Edits to a minibinder against a bacterial nucleotidyl transferase domain protein

The surface this binder covers is made of a strand, nearby helices and the loops around them, with exposed hydrophobic side chains lying among acidic and basic ones. It belongs to a bacterial polymerase nucleotidyl transferase domain-containing protein. All structures here are computed rather than measured, as is every verdict on whether an edit strengthens, weakens or maintains binding.

Target sequence: MYKLCRVDIEQSGKIYEQLRELANLLKSEHKVNKVYLYGSFARGDFNEGSDIDLIIVGEFQGKMPQRIKKIFDLTSLPVEPLVYTEAEFEQMKQRPFLKQVLATAKEL

Starting 92-residue minibinder: MVEFSVLMPDVIDPESENGRELLELLKKAKTPKEKLKVIKEFAKKRGLPAPVKLFFDDEGYIEYIKFKFKVKVEDRPKILDKLEDIFDKELQ

Predicted complex (target, then binder):
Amino acid sequence: MYKLCRVDIEQSGKIYEQLRELANLLKSEHKVNKVYLYGSFARGDFNEGSDIDLIIVGEFQGKMPQRIKKIFDLTSLPVEPLVYTEAEFEQMKQRPFLKQVLATAKEL
Amino acid sequence: MVEFSVLMPDVIDPESENGRELLELLKKAKTPKEKLKVIKEFAKKRGLPAPVKLFFDDEGYIEYIKFKFKVKVEDRPKILDKLEDIFDKELQ
Repeated sequence: MYKLCRVDIEQSGKIYEQLRELANLLKSEHKVNKVYLYGSFARGDFNEGSDIDLIIVGEFQGKMPQRIKKIFDLTSLPVEPLVYTEAEFEQMKQRPFLKQVLATAKEL
Repeated sequence: MVEFSVLMPDVIDPESENGRELLELLKKAKTPKEKLKVIKEFAKKRGLPAPVKLFFDDEGYIEYIKFKFKVKVEDRPKILDKLEDIFDKELQ
């Protein structure tokens, strides 16, 4: 749980605004095509200890840890990003995990 | 100190020696709870981070592995570097 920017339920509208700002930054400056919100924040049943579940699709190199590192440099929100290239996303969206979570995900 | 989570896609290479060994141990585990225990013990013996949760495909194979860490916020990049190095050297 990140103490830097712990989610405050009473200010949840500000969190969604911050997430839209992050998605816009990623798309405009970091070659990202799509950002999805899933999990408790997409459903609206999060609590103060919840991670913010994101799927980020764009032009990326390297493996998942290095991609996540780049996302952490851009936000203080307690995000748990999955970061795919477009090719990886097209392949993985047919598999059970993404198929399930994308069914109720919200595109940012 | 902060907690953060990392969700990793399946990085177990069935062609590597360690990946092959882990997959054989996982075949013997019958339930998701047992499989998580197998991976935790495997990681502990090798000084690797232990996962907290597994996600499975329709055939029962691991699709994603979740880790959780408690570190200073400035140390998160170091943990991510360690994870990449470990998976490159131990399971790939």

Each mutant is made from, and compared with, the working design, meaning the best one so far.

1. Binder edits Asp57→Glu, Asp88→Glu and Gln92→Leu all fall in loops. Asp57 forms a salt bridge with target Arg95 and rests on target Pro96, while Asp88 and Gln92 make polar contacts with target Lys63. The score is essentially unchanged, and the starting design stays. Binder Glu57 keeps the bridge, but the other two let go, suggesting that their links to target Lys63 are dispensable.

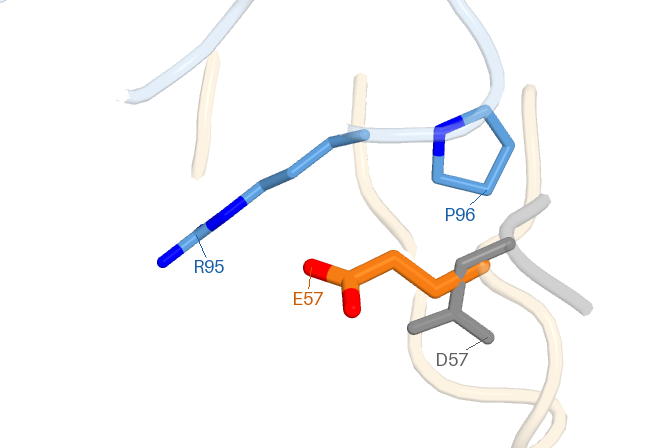
Binder Asp57→Glu beside target Arg95 and Pro96, with the old side chain gray, the new one orange and target residues blue. In every panel, a dashed line is a polar contact in that particular model; the text counts only contacts that most of the models share.

2. Phe55→Arg replaces a ring on the binder's second strand that lies against target Phe97. The mutant is far inferior by the score. The arginine finds no lasting partner, the binder shifts, and its Glu63 loses a salt bridge to target Arg95. A flexible, charged side chain is probably a poor substitute for aromatic packing here.

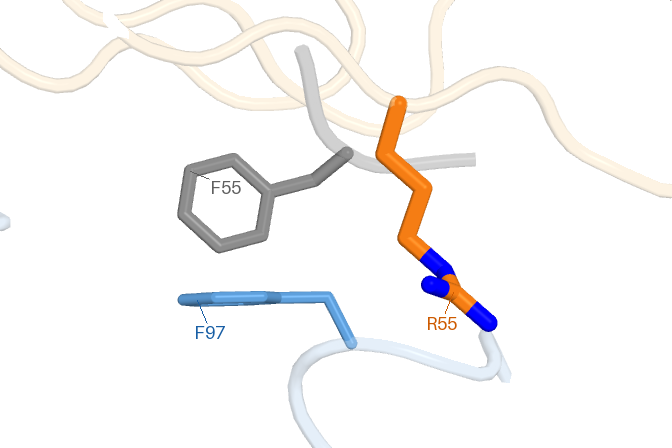
Binder Phe55→Arg with target Phe97.

3. This mutant combines Ser5→Asp, Phe55→Tyr and Pro77→Ile. On the binder's first strand, Ser5 hydrogen-bonds to target Asp51 and touches target Glu80; Phe55 meets target Phe97, and Pro77, in the third helix, meets target Lys69. The combination is computed to be strongly unfavorable. The tyrosine and isoleucine keep those partners, but the aspartate sits close to both target carboxylates. Repulsion is the likeliest cause, though that edit is not isolated.

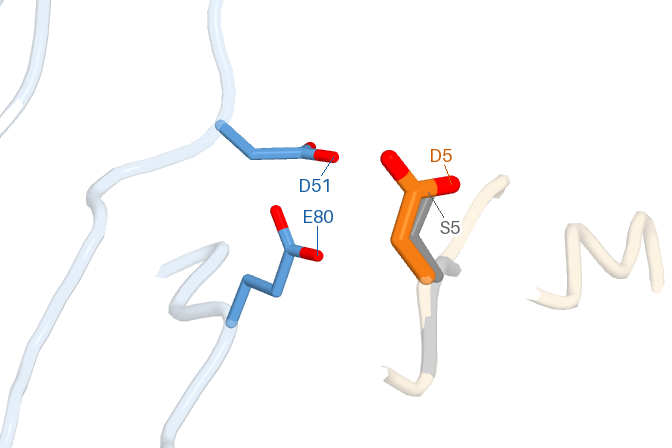
Binder Ser5→Asp with target Asp51 and Glu80.

4. Leu83→Ala shortens a residue of the binder's third helix that has no stable contact with the target. By the score, it is inferior. The alanine makes no contact either, yet the binder moves and its Asp81 loses a hydrogen bond to target Gln66. Bulk here may help seat the helix.

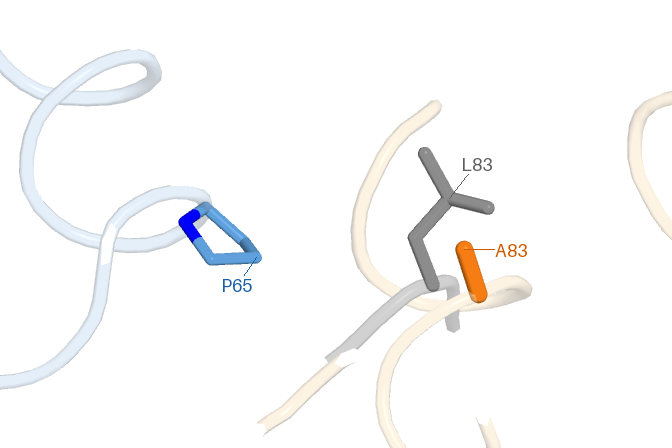
Binder Leu83→Ala with target Pro65.

5. Ser5→Phe comes with Val73→Leu and Glu84→Arg in the binder's third helix. Ser5 bonds to target Asp51, Val73 grazes target Leu4, and Glu84 lies on target Pro65 and Gln66, hydrogen-bonding to the latter. The set is computed to be unfavorable. The binder shifts, and although the phenylalanine and arginine still touch the target, both hydrogen bonds are gone, which may account for the decline.

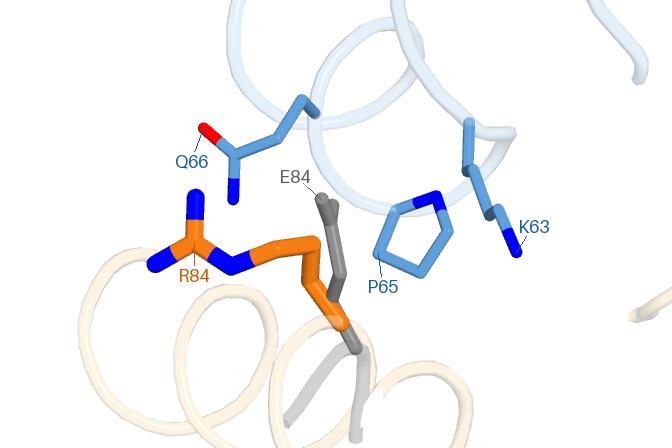
Binder Glu84→Arg with target Lys63, Pro65 and Gln66.

6. The binder takes Tyr64→Leu, Leu80→Lys and Gln92→Arg. Tyr64, on its third strand, covers target Leu82, Met92 and Phe97 and hydrogen-bonds to target Tyr84. Leu80, on its third helix, nestles among target Pro65, Ile68, Lys69 and Phe72, and Gln92 bonds to target Lys63. The result is far inferior by the score. No reliable binding arrangement emerges. Losing the ring and pushing a charge into a largely hydrophobic patch are both plausible causes.

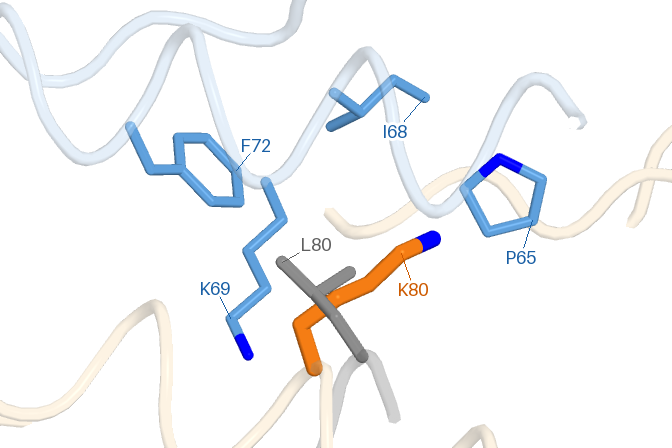
Binder Leu80→Lys with target Pro65, Ile68, Lys69 and Phe72.

7. Asp88→Gly removes a side chain in the binder's terminal loop that forms a salt bridge with target Lys63. This is computed to be favorable, and the mutant becomes the working design. The glycine only brushes that lysine, but binder Leu91 now reaches target Tyr84 and Glu88, and binder Lys66 gains a bridge to target Asp51. Glycine's backbone freedom probably lets the tail settle against the target.

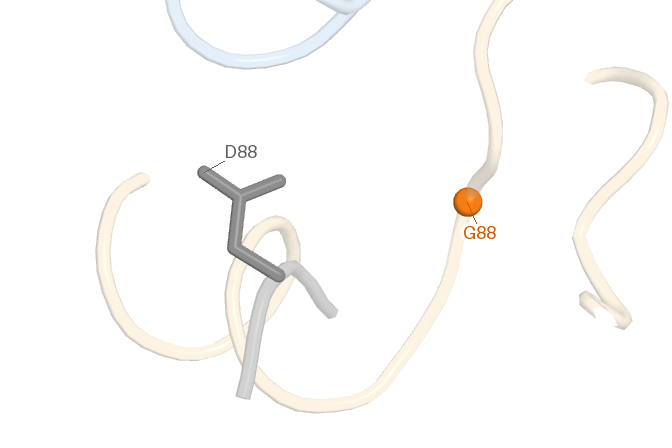
Binder Asp88→Gly, with the old binder laid onto the new pose and no target residue near enough to draw.

8. Leu7→Val, Tyr64→Gln and Leu83→Val are made together. Binder Leu7, on the first strand, contacts target Glu80 and shares target Leu82 and Phe97 with binder Tyr64, while binder Leu83 skims target Pro65. The score rates the mutant far inferior. It cannot be placed on the target with confidence, perhaps because two residues covering one hydrophobic patch shrink at once, one also turning more polar.

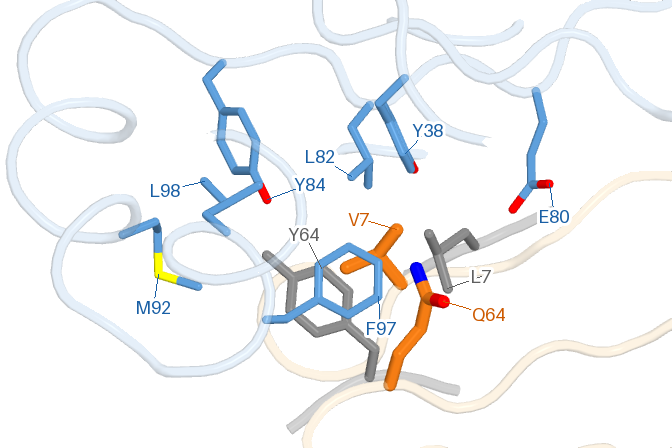
Binder Leu7→Val and Tyr64→Gln, laid onto the earlier pose, with target residues including Glu80, Leu82, Tyr84 and Phe97.

9. Lys89→Pro alters a binder loop residue in marginal contact with target Lys63. The edit is computed to be unfavorable. Proline touches that lysine just as lightly, so the contacts offer no explanation, though its ring might restrict the tail.

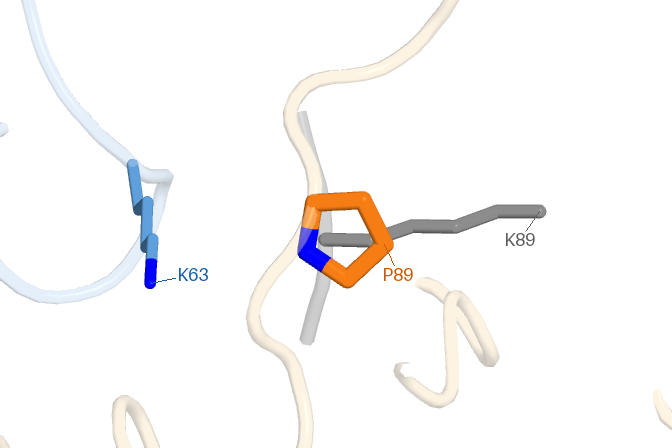
Binder Lys89→Pro with target Lys63.

10. Glu41→Lys reverses a charge on the binder's second helix, at a position with no persistent target contact. The score stays about level, and the edit is not kept. The lysine also stays clear of the target, which probably explains the tolerance.

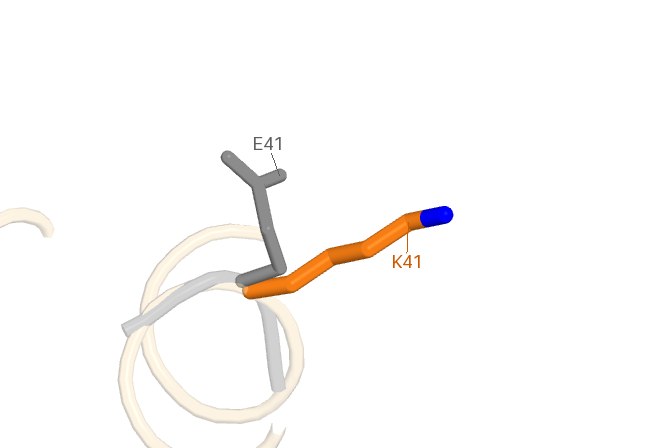
Binder Glu41→Lys, with no target residue near enough to draw.

11. Phe4→Tyr adds a hydroxyl to a ring on the binder's first strand that leans on target Phe72. This mutant is inferior by the score. The tyrosine disengages, and binder Val6 meets target Phe72 instead. The hydroxyl may be hard to accommodate there, since burying it without a hydrogen-bond partner is costly.

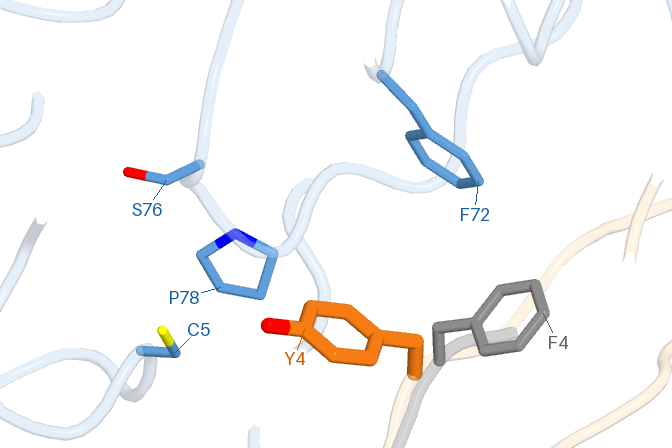
Binder Phe4→Tyr with target Cys5, Phe72, Ser76 and Pro78.

12. Glu63→Lys changes a residue on the binder's third strand that pairs with target Arg95 and hydrogen-bonds to the backbone of target Phe97. The reversal is computed to be highly unfavorable. Lysine keeps neither interaction, and binder Asp57 also loses its bridge to that arginine. The site appears to need an acid, which can both balance the charge and accept a backbone hydrogen bond.

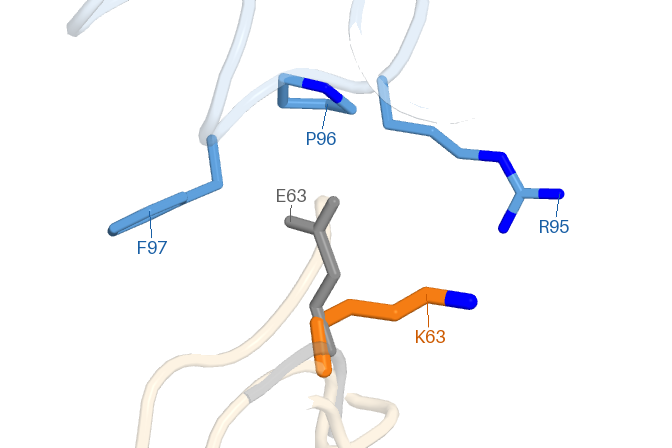
Binder Glu63→Lys with target Arg95, Pro96 and Phe97.

13. Leu80→Val trims the binder side chain lodged among target Pro65, Ile68, Lys69 and Phe72. By the score, the mutant is inferior. Valine no longer reaches target Ile68, though it keeps the other partners. Hydrophobicity alone seems insufficient without leucine's length, and valine also suits a helix less well.

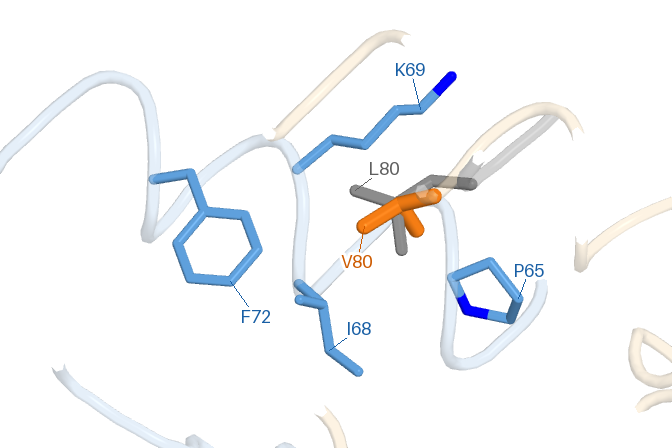
Binder Leu80→Val with target Pro65, Ile68, Lys69 and Phe72.

14. Pro9→Ala edits the binder's first strand where it rests on target Met64. The change is computed to be very unfavorable. Alanine leaves that methionine and only grazes target Tyr84 and Met92, while binder Leu91 comes away from target Tyr84 and Glu88. Proline likely supplies both a packing surface and a fixed backbone shape.

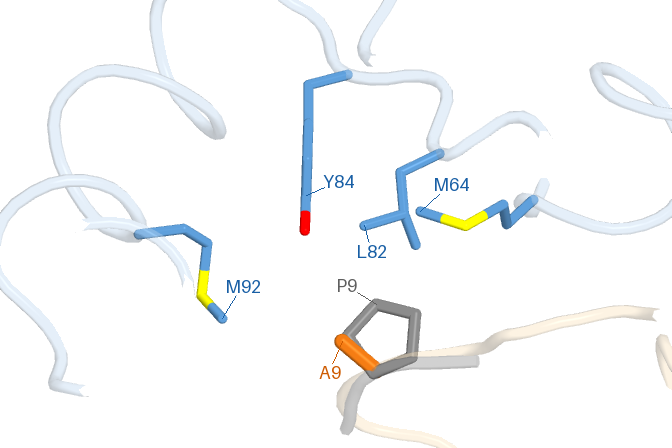
Binder Pro9→Ala with target Met64, Leu82, Tyr84 and Met92.

15. Pro9→Ala is now joined by Asp57→Lys and Asp58→Asn. Binder Pro9 contacts target Met64, binder Asp57 pairs with target Arg95, and binder Asp58 lightly touches target Pro96. The mutant is far inferior by the score, and no dependable complex is predicted. The proline edit is damaging enough alone; a lysine facing the target's arginine may add to the harm.

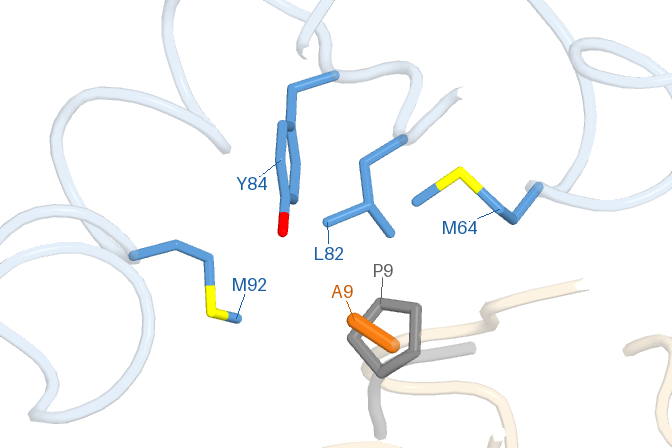
Binder Pro9→Ala in this mutant, with target Met64, Leu82, Tyr84 and Met92.

16. The binder receives Lys33→Glu in its second helix, Tyr61→Asn in a loop, and Leu83→Phe. The first two positions have no settled target contact, and Leu83 just reaches target Pro65. This mutant is superior by the score, and all three edits join the working design. The phenylalanine sits against target Pro65, binder Phe4 meets target Pro78, and binder Arg76 hydrogen-bonds to the backbone of target Thr75 and Leu77, although binder Asp81 and Glu84 give up contacts. Better filling at binder position 83 would fit the earlier decline with alanine, but the other edits may contribute.

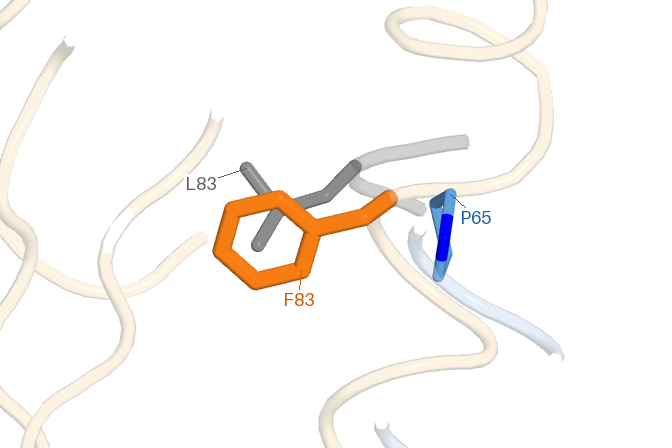
Binder Leu83→Phe with target Pro65.

17. Ser5→Val, Pro9→Ser and Tyr64→Glu all fall on the binder's strands. Ser5 now hydrogen-bonds to target Asp51 and Glu80, Pro9 lies on target Met64 and Leu82, and Tyr64 engages target Leu82, Tyr84 and Phe97. Together the edits are computed to be severely unfavorable. The binder's placement becomes uncertain, plausibly because a hydrogen-bond donor disappears beside the target's acids while polar groups arrive over its hydrophobic patch.

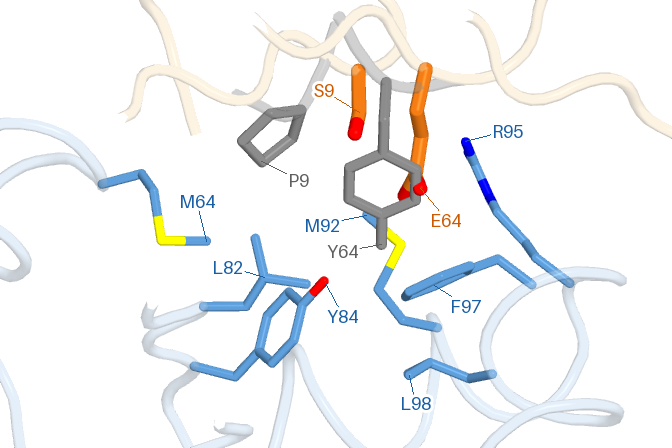
Binder Tyr64→Glu and Pro9→Ser with target residues including Met64, Leu82, Tyr84 and Phe97.

18. This mutant carries Pro51→Asp, Asp81→Glu and Leu91→Glu. Binder Pro51, on the second strand, has no regular target partner; binder Asp81 pairs with target Lys69, and binder Leu91 lies against target Tyr84 and Glu88. The score rates it inferior. Binder Glu81 preserves the bridge and the new aspartate stays off the target, but binder Glu91 trades packing for a position near the like charge of target Glu88. That is the most evident liability, though contacts also rearrange elsewhere.

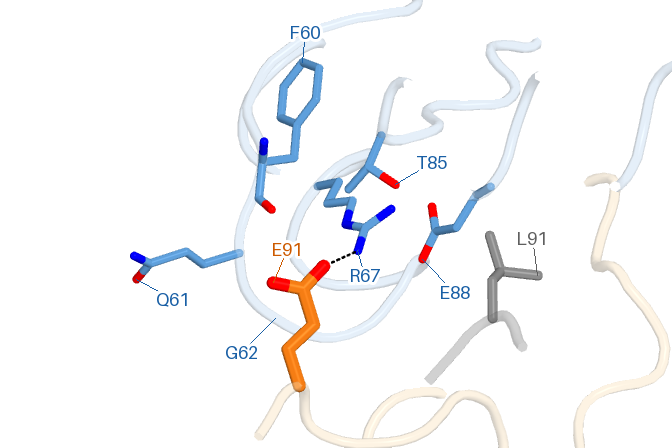
Binder Leu91→Glu, with the old binder laid onto the new pose and target residues including Arg67, Thr85 and Glu88.

The best design overall is mutant 16, which carries Lys33→Glu, Tyr61→Asn, Leu83→Phe and Asp88→Gly. It is far superior to the start by the score, and its interface is predicted with confidence.

Final sequence: MVEFSVLMPDVIDPESENGRELLELLKKAKTPEEKLKVIKEFAKKRGLPAPVKLFFDDEGNIEYIKFKFKVKVEDRPKILDKFEDIFGKELQ

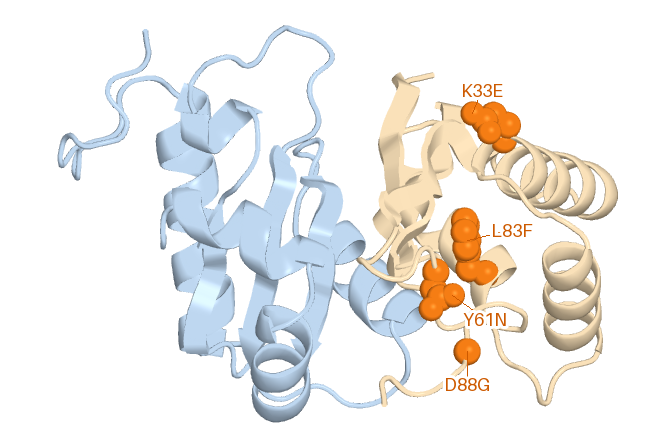
The whole final complex, with the target pale blue, the binder pale orange and side chains that differ from the start as orange spheres.

The predictions favor a binder that covers two hydrophobic areas. Over target Met64, Leu82 and Phe97, they favor binder Leu7, Pro9 and the aromatic rings of Phe55 and Tyr64, although Leu7 and Tyr64 are changed only alongside other edits. Along target Pro65, Ile68, Phe72 and Pro78, they favor a full-length leucine at binder position 80, phenylalanine over tyrosine at 4, and probably a large hydrophobe at 83.

Around these areas, the predictions favor matched polar groups: acids at binder positions 63 and 57 facing target Arg95, and binder Ser5 and Lys66 facing target Asp51 and Glu80. In the binder's tail, they favor glycine at 88 and probably a hydrophobe at 91. They argue against smaller or charged residues at the packing positions, lysine at binder position 63, proline at 89, and, less certainly, acids placed beside the target's own.